User: The target is a MoaF-like domain-containing protein from Ascovirus.

Target sequence: MTSSIKYPLKSATIQYSTDTFFNLKRVNFNHITINGFCNGKAYTETVQFSYKAISESVFMLWWYEYKTARTVTSVHDITNKRSYVNIFDRNSSVLYHLEGRIDEMDVSYEN

Starting nanobody, numbered sequentially: EVQLVESGGGVVQPGGSLRLSCVASRIIDSSDMMAWYRQTPGNQRDWLATIVGRRTRYYADSVKGRFTVSRDNAKNTVYLQMNSLRPEDTALYYCRDLTNDYWGQGTLVTVSS

Predicted structure:
């Protein structure tokens, strides 16, 4: 039943630590723009993403970031305002595990 | 291309206040990430504050409680309210559009008696 549920957010702002936070902005059906800030450094990249509804309020998203050479899988628990992310950084071969809070979200329908 | 124009810098005594403005040449909306930095002689631009979304604001520890970032999207303007200024706040202050990676030209703040 969850396969027809669409990811509902037009944008989300997520903080993982004091100086590590991200804004995700939906550009179209299958693209998001990532504005990341980590330890004083910022980056921006528009990526193609995929998602799957785990439930009516929990979504798994995944994408590849070419500028940073990172593979990202992110879970958004919209009701509890939490994000759980695994980032594999190909350059350093490090897998990061982060949990964060969704500090703000804007709901919109796809398209 | 985005142009950012900072204003409001000047000379102020310790303990004083200033409000900096940054007018953008593009429409800013709530998904945009806008930031303030400063640079002292000796080098790198230090991040101070970021505003993103309708109400989300993040601050460096060095300015938390004294500085407030805000935004007026109708005017395409970002503000930095600086209170309780100290001589070590003397710097060139830059507005940055983190979403599109553009910098302003900077506005000078001098805090001295």
């Amino acid at each position: 039943m969850t396969s027809s549920i669409k990811y509902p957010l037009k944008s989300a702002t997520i903080q993982y630590s004091t100086d590590t936070f991200f804004n995700l902005k939906r550009v179209n059906f299958n693209h998001i723009t990532i504005n990341g800030f980590c330890n004083g450094k910022a980056y921006t990249e528009t990526v193609q993403f995929s998602y799957k509804a785990i439930s009516e309020s929990v979504f798994m998203l995944w994408w590849y970031e070419y500028k940073t050479a990172r593979t990202v899988t992110s879970v958004h628990d919209i009701t509890n305002k939490r994000s759980y992310v695994n980032i594999f950084d190909r350059n350093s071969s490090v897998l990061y595990h982060l949990e964060g809070r969704i500090d703000e979200m804007d709901v919109s329908y796809e398209n | 291309e985005v142009q950012l124009v900072e204003s409001g810098g000047g000379v102020v005594q310790p303990g004083g206040s200033l409000r900096l403005s940054c007018v953008a040449s593009r429409i800013i909306d709530s998904s945009d990430m806008m930031a303030w930095y400063r640079q002292t002689p000796g080098n790198q631009r230090d991040w101070l504050a970021t505003i993103v979304g309708r109400r989300t604001r993040y601050y460096a520890d060095s300015v938390k409680g004294r500085f407030t970032v805000s935004r007026d999207n109708a005017k395409n303007t970002v503000y930095l309210q600086m209170n309780s200024l100290r001589p070590e706040d003397t710097a060139l202050y830059y507005c940055r559009d983190l979403t599109n990676d553009y910098w302003g030209q900077g506005t000078l703040v001098t805090v001295s008696s």

Every structure and outcome here comes from computation rather than from an assay.

How is predicted binding affected by R55N?

Advisor: Positively. In the binder's CDR2, position 55 hydrogen-bonds through the backbone to target E104 with either side chain, and neighbouring R54 now also rests against E104. The smaller, neutral asparagine may let the loop settle better. R55N enters the parent sequence.

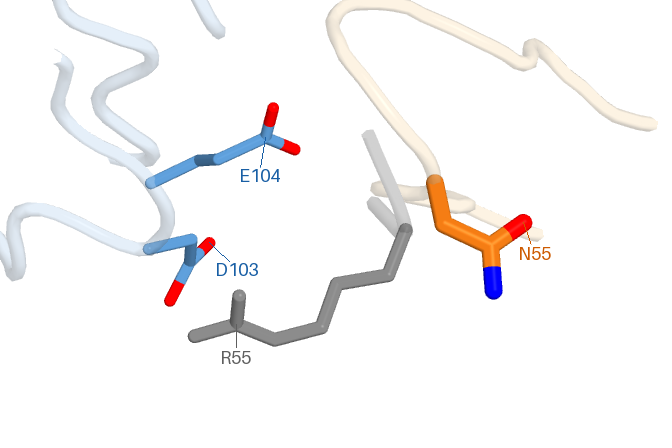
R55N beside target D103 and E104, with the old side chain gray, the new one orange and target residues blue. These views use one predicted model apiece and draw its polar contacts as dashes; the description keeps to bonds found in a majority of the models.

User: Do D32N, T56A and N100H together reduce the binder's predicted affinity?

Advisor: No, it seems to increase. Binder positions 32 and 100 have no steady target contact before or after. A56 gives up threonine's side-chain hydrogen bond to target E104 but lies against that residue, keeping the backbone bond and the contact with target T13. Binder R54 gains a bond to the target's M105 backbone, and binder M33 trades target F21 for G36 and F37. No edit can be credited alone, and all three carry forward.

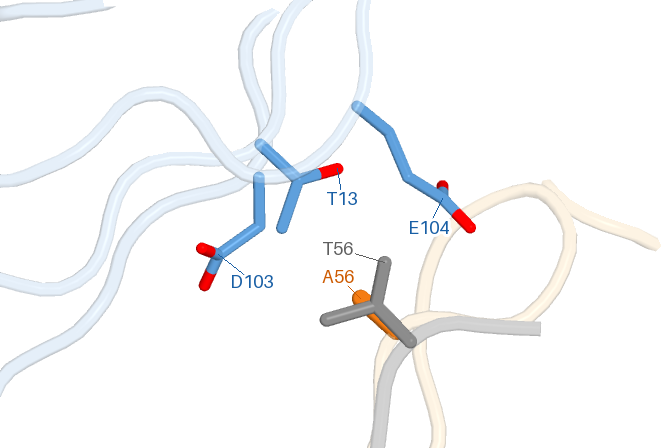
T56A with target T13, D103 and E104.

User: If N55R were made now, would modelled binding suffer?

Advisor: Yes, badly. The restored arginine leans on target E104 but loses the backbone hydrogen bond to it, while binder R54 loses its bond to target M105. Even beside an acidic residue, added positive charge seems a poor exchange for a well-seated backbone. The parent sequence keeps N55.

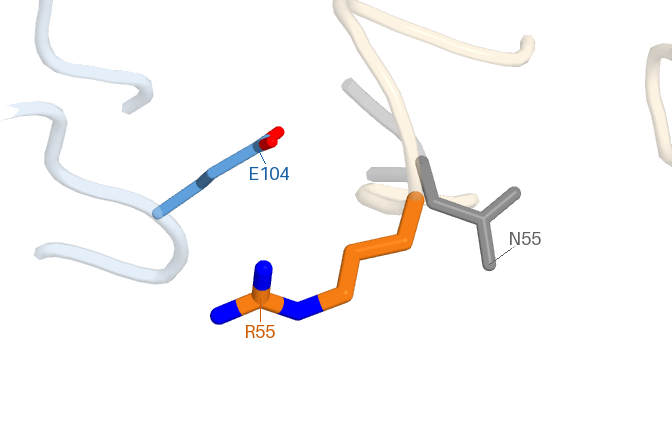
N55R beside target E104.

User: Would G53S bind any differently from the parent sequence?

Advisor: Yes, much more weakly, by prediction. G53 in CDR2 only grazes target T13, N23 and E104. Serine hydrogen-bonds to E104, but binder R54 loses its backbone bond there, and binder S31 loses its own to target N35. Glycine may allow a close fit or a backbone shape that even serine disturbs, and it stays.

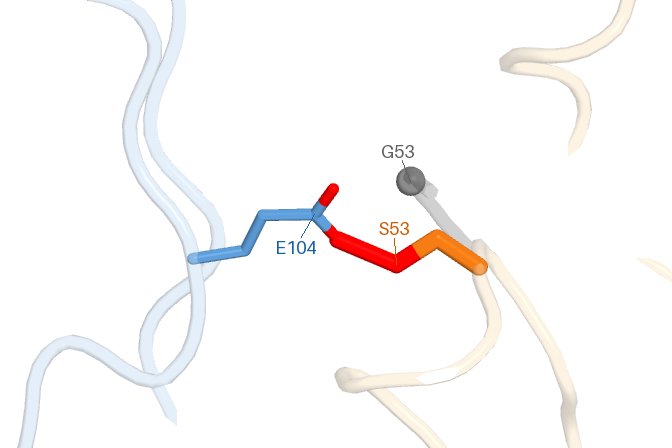
G53S near target E104, with the old binder laid onto the new pose.

User: For the mutant with T50I, G53L and Y58H, which way does predicted binding move?

Advisor: Sharply downward, and the pose shifts. I50 adds target F37 to its F21 contact, and L53 reaches target K25. Histidine at 58 hydrogen-bonds to target Q15 and still meets F21, but loses tyrosine's contacts with T13 and D103. Binder R54's backbone bond to target E104 also goes. The blame cannot be divided among these CDR2 edits, and none is kept.

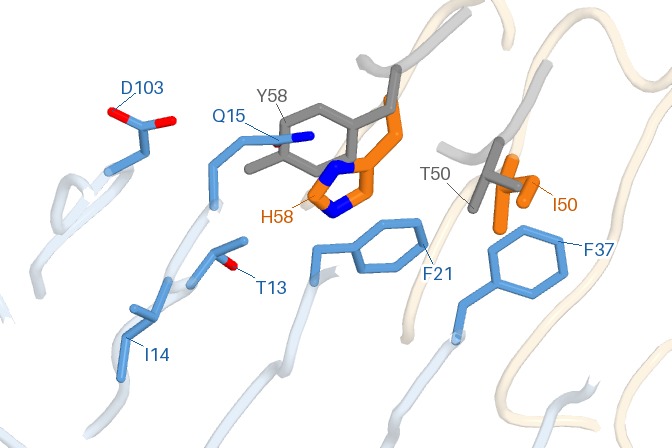
Y58H and T50I with target T13, I14, Q15, F21, F37 and D103.

User: Tell me whether G53R with R54Q affects binding.

Advisor: It seems to: predicted binding weakens greatly. R53 forms salt bridges with target E104 and D106 and a hydrogen bond with target S11. Q54, however, only brushes E104, giving up arginine's links to target E104, M105 and D106. Moving the charge one position along apparently cannot replace the original glycine and arginine, so both stay.

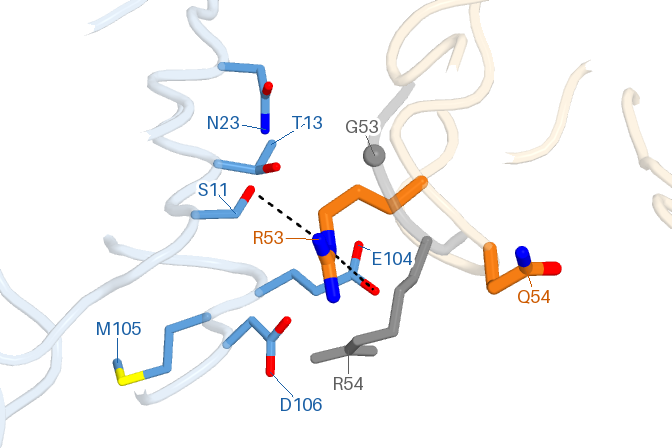
G53R and R54Q with target S11, T13, N23, E104, M105 and D106.

User: What do G53K and L98W do to predicted binding?

Advisor: They harm it severely. The mutant has no reliable placement, so its contacts cannot be read. In the parent sequence, G53 sits near target E104, and L98 in CDR3 lies against target F37 and A42. Either larger side chain could crowd the interface, though G53S already suggests that 53 is sensitive. Neither is kept.

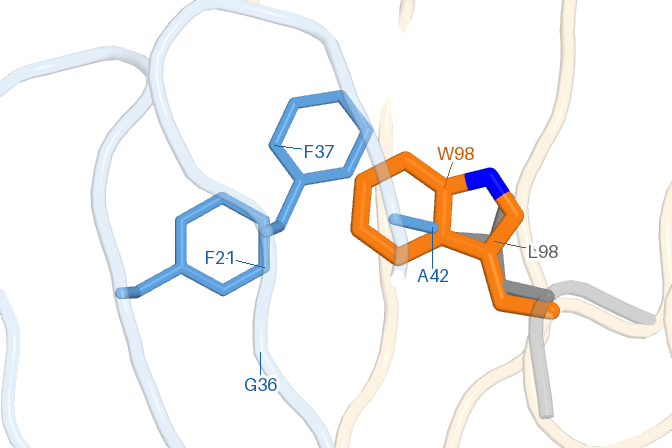
L98W laid onto the earlier design's pose, with target F21, G36, F37 and A42.

User: Do S31R, R54D and L98I lower the expected affinity?

Advisor: Yes, it seems to fall steeply, and no dependable pose emerges. The edits affect CDR1's backbone bond to target N35, CDR2's salt bridge to target D106 and CDR3's contact with target F37 and A42. Aspartate at 54 would face acidic target E104 and D106, so repulsion is plausible, but it is not tested alone. All three are dropped.

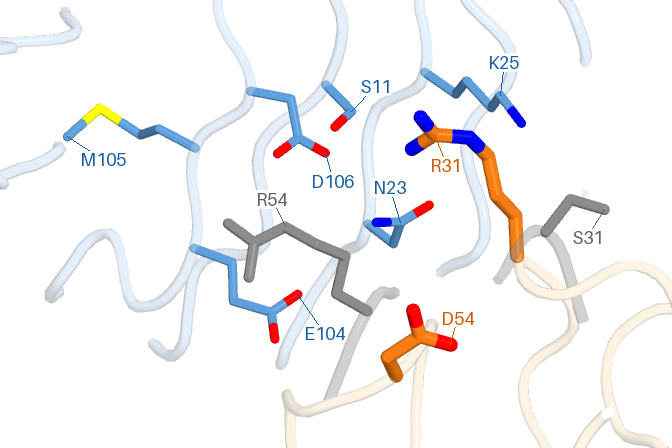
S31R and R54D laid onto the earlier design's pose, with target S11, N23, K25, E104, M105 and D106.

User: Would binding suffer with A56S, L98E and T99V?

Advisor: No, it is predicted to hold steady. S56 keeps the backbone bond to target E104 and adds a side-chain one. E98 retains target A42 but leaves F37, and V99, which has no hydroxyl, loses threonine's hydrogen bonds to target N35 and T44. Either these changes offset one another or CDR3 is fairly forgiving here. The parent sequence is unchanged.

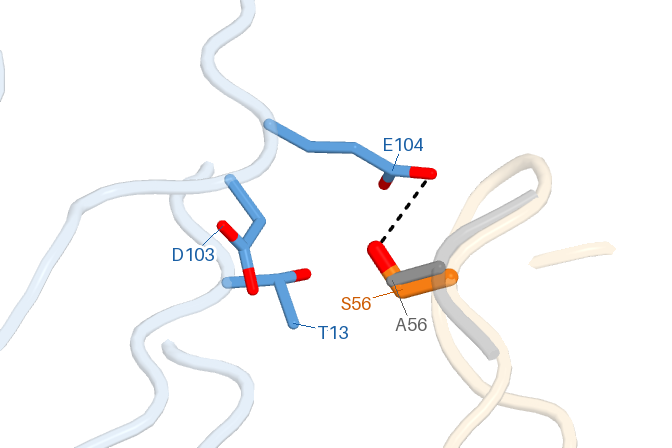
A56S with target T13, D103 and E104.

User: Would Y59F bind differently from the parent sequence?

Advisor: No, essentially no differently in the prediction. Either ring at this CDR2 position only skims target T18, so the hydroxyl probably contributes little. With nothing gained, Y59 stays.

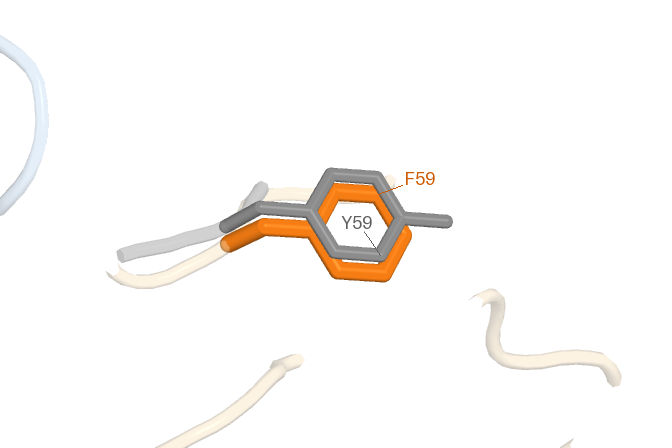
Y59F, with no target residue close enough to be drawn.

User: In which direction do T50R and Y58N take modelled binding?

Advisor: Far downward. R50 keeps target F21 and hydrogen-bonds to target Q15 and the S17 and T18 backbone. N58 bonds to Q15 but gives up tyrosine's hold on target T13, F21 and D103. The pose shifts, pulling the binder's framework W47 off target F21 and F37. New polar bonds apparently do not make up for lost aromatic packing, and both edits are discarded.

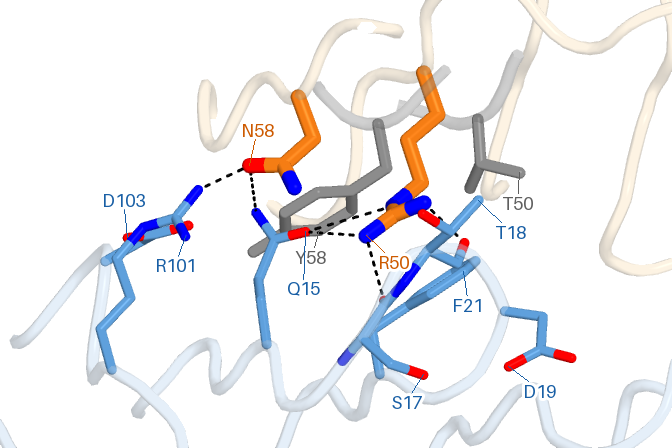
Y58N and T50R with target Q15, S17, T18, D19, F21, R101 and D103.

User: Does the pair G53H and Y58F affect binding?

Advisor: It seems to: computed binding is far weaker, with no trustworthy pose. Phenylalanine keeps the ring at 58 but lacks the hydroxyl for bonding to target D103, while histidine adds bulk at 53. Since a side chain at 53 can do harm alone, the hydroxyl's worth remains unclear. Neither edit is kept.

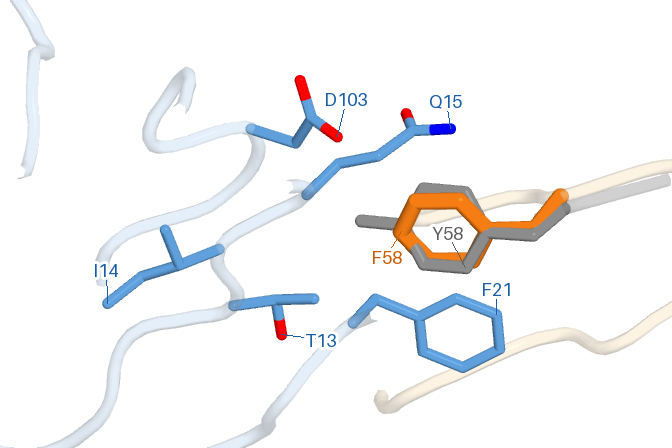
Y58F with target T13, I14, Q15, F21 and D103.

User: How do S31E and N55P affect predicted binding?

Advisor: Very negatively, and the binder cannot be placed with confidence. In the parent sequence, S31 and N55 make backbone bonds to target N35 and E104, respectively. Proline has no amide hydrogen and restricts the backbone, so it could disrupt CDR2, though E31 may contribute too. Both are set aside.

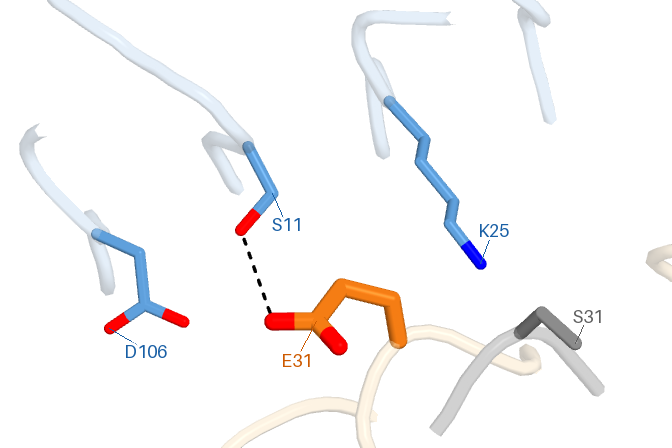
S31E with target S11, K25 and D106.

User: Do L98E and D101E reduce the binder's affinity?

Advisor: No, predicted affinity increases. In CDR3, E98 keeps target A42 and lets go of F37, while position 101 has no steady contact either way. Binder M33 moves from target F37 back to F21, and binder R54 loses its bond to target M105. These contacts do not explain the gain, and E98 also appeared in a mutant that held steady, so neither edit gets sole credit. Both join the parent sequence.

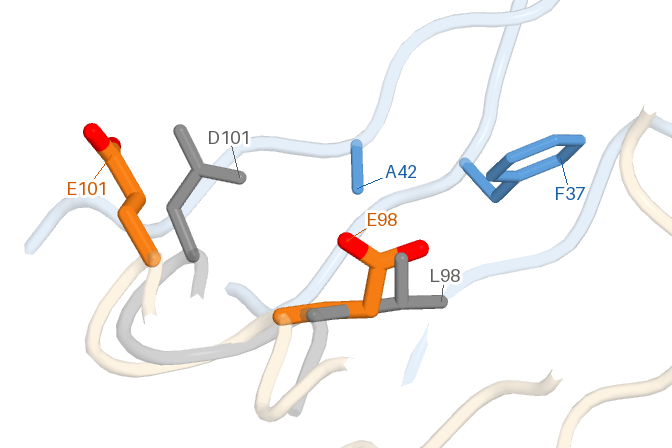
L98E and D101E with target F37 and A42.

User: Would S30R, T50N and R54Y make binding suffer?

Advisor: Yes, it is expected to suffer greatly, and no credible pose is found. In the parent sequence, S30 in CDR1 hardly reaches target K25, T50 rests on target F21, and R54 pairs with target D106. Tyrosine cannot make that salt bridge, a plausible cause, although the other edits could matter too. None is adopted.

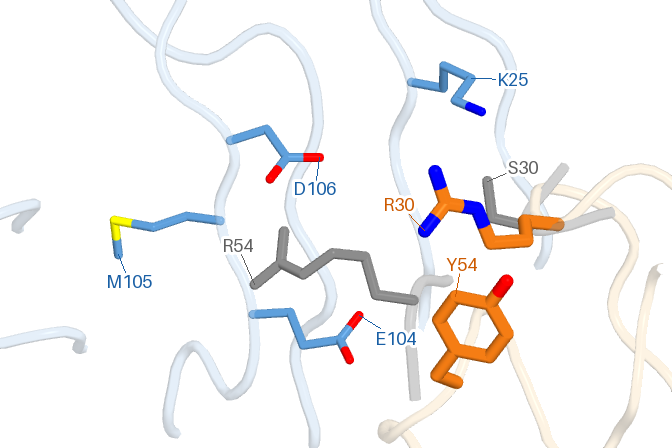
R54Y and S30R laid onto the earlier design's pose, with target K25, E104, M105 and D106.

User: Would N55K, Y58N and T99S bind differently from the parent sequence?

Advisor: Yes, far more weakly in the model, with a shifted pose. K55 swaps the backbone bond to target E104 for a salt bridge with D103. N58 leaves tyrosine's site for target T18 and D19, and S99 keeps its bond to target N35 but not T44. Binder R54 also loses target D106, and binder W47 loses target F21. The new contacts seem to reflect a displaced binder, and the edits are dropped.

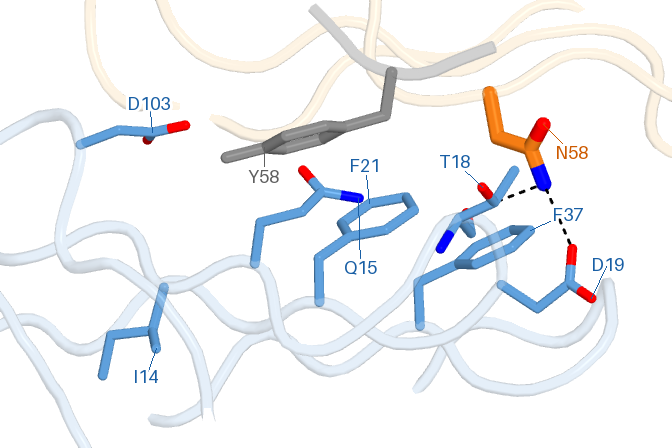
Y58N with target I14, Q15, T18, D19, F21, F37 and D103.

User: Which way does binding go with N32D, N55R and A56T?

Advisor: Downward: predicted binding deteriorates. These edits restore starting residues. D32 meets target N23 and forms a salt bridge with target K25, R55 keeps the backbone bond to target E104, and T56 regains its side-chain bond there. Binder M33 loses target G36, but the contacts offer little explanation for the decline. The parent sequence stands.

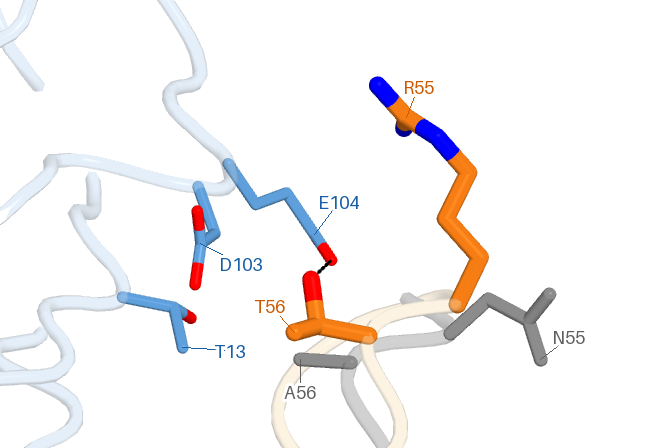
A56T and N55R with target T13, D103 and E104.

User: Tell me whether Y58T affects binding.

Advisor: It seems to: predicted binding weakens drastically. Tyrosine spans target T13, Q15, F21 and D103, hydrogen-bonding to the last, whereas threonine touches only F21 and F37. The pose shifts, and binder M33 and W47 both lose target F21. This lone edit suggests that the large ring helps hold the whole binder in position, so Y58 stays.

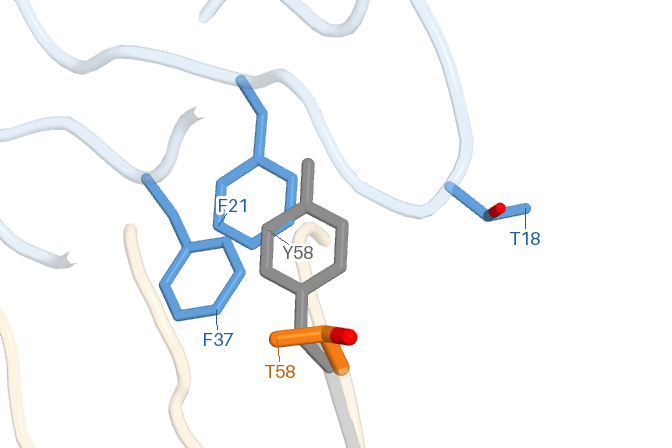
Y58T with target T18, F21 and F37, with the old binder laid onto the new pose.

User: Which design is best overall, and what does this target want from a binder?

Advisor: The best carries D32N, R55N, T56A, L98E, N100H and D101E. It is predicted to bind far better than the start, with a confidently modelled interface.

Its sequence is: EVQLVESGGGVVQPGGSLRLSCVASRIIDSSNMMAWYRQTPGNQRDWLATIVGRNARYYADSVKGRFTVSRDNAKNTVYLQMNSLRPEDTALYYCRDETHEYWGQGTLVTVSS

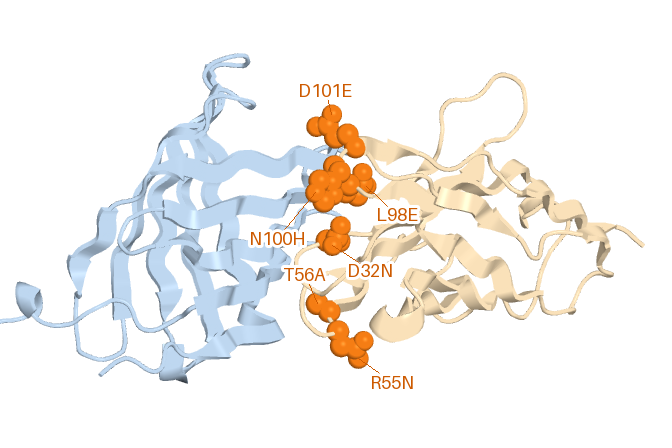
The whole final complex, with the target pale blue, the binder pale orange and side chains that differ from the start as orange spheres.

The predictions favor a binder that surrounds target F21 with M33, W47, T50 and Y58. Tyrosine suits 58, apparently because it also reaches target T13, Q15 and D103. They also favor backbone hydrogen bonds from binder positions 54 to 56 to target E104, with glycine at 53, asparagine at 55 and a small residue such as alanine at 56. Arginine at 54 complements target D106, though it is only ever replaced alongside other edits.

CDR3 looks more tolerant: glutamate at 98 can sit against target A42, and T99's bonds to target N35 and T44 can be lost in a mutant that holds steady. The predictions argue against adding a side chain at 53, returning arginine to 55, shrinking Y58, or gaining hydrogen bonds and salt bridges at the cost of the packing around target F21 and the backbone pairing with target E104.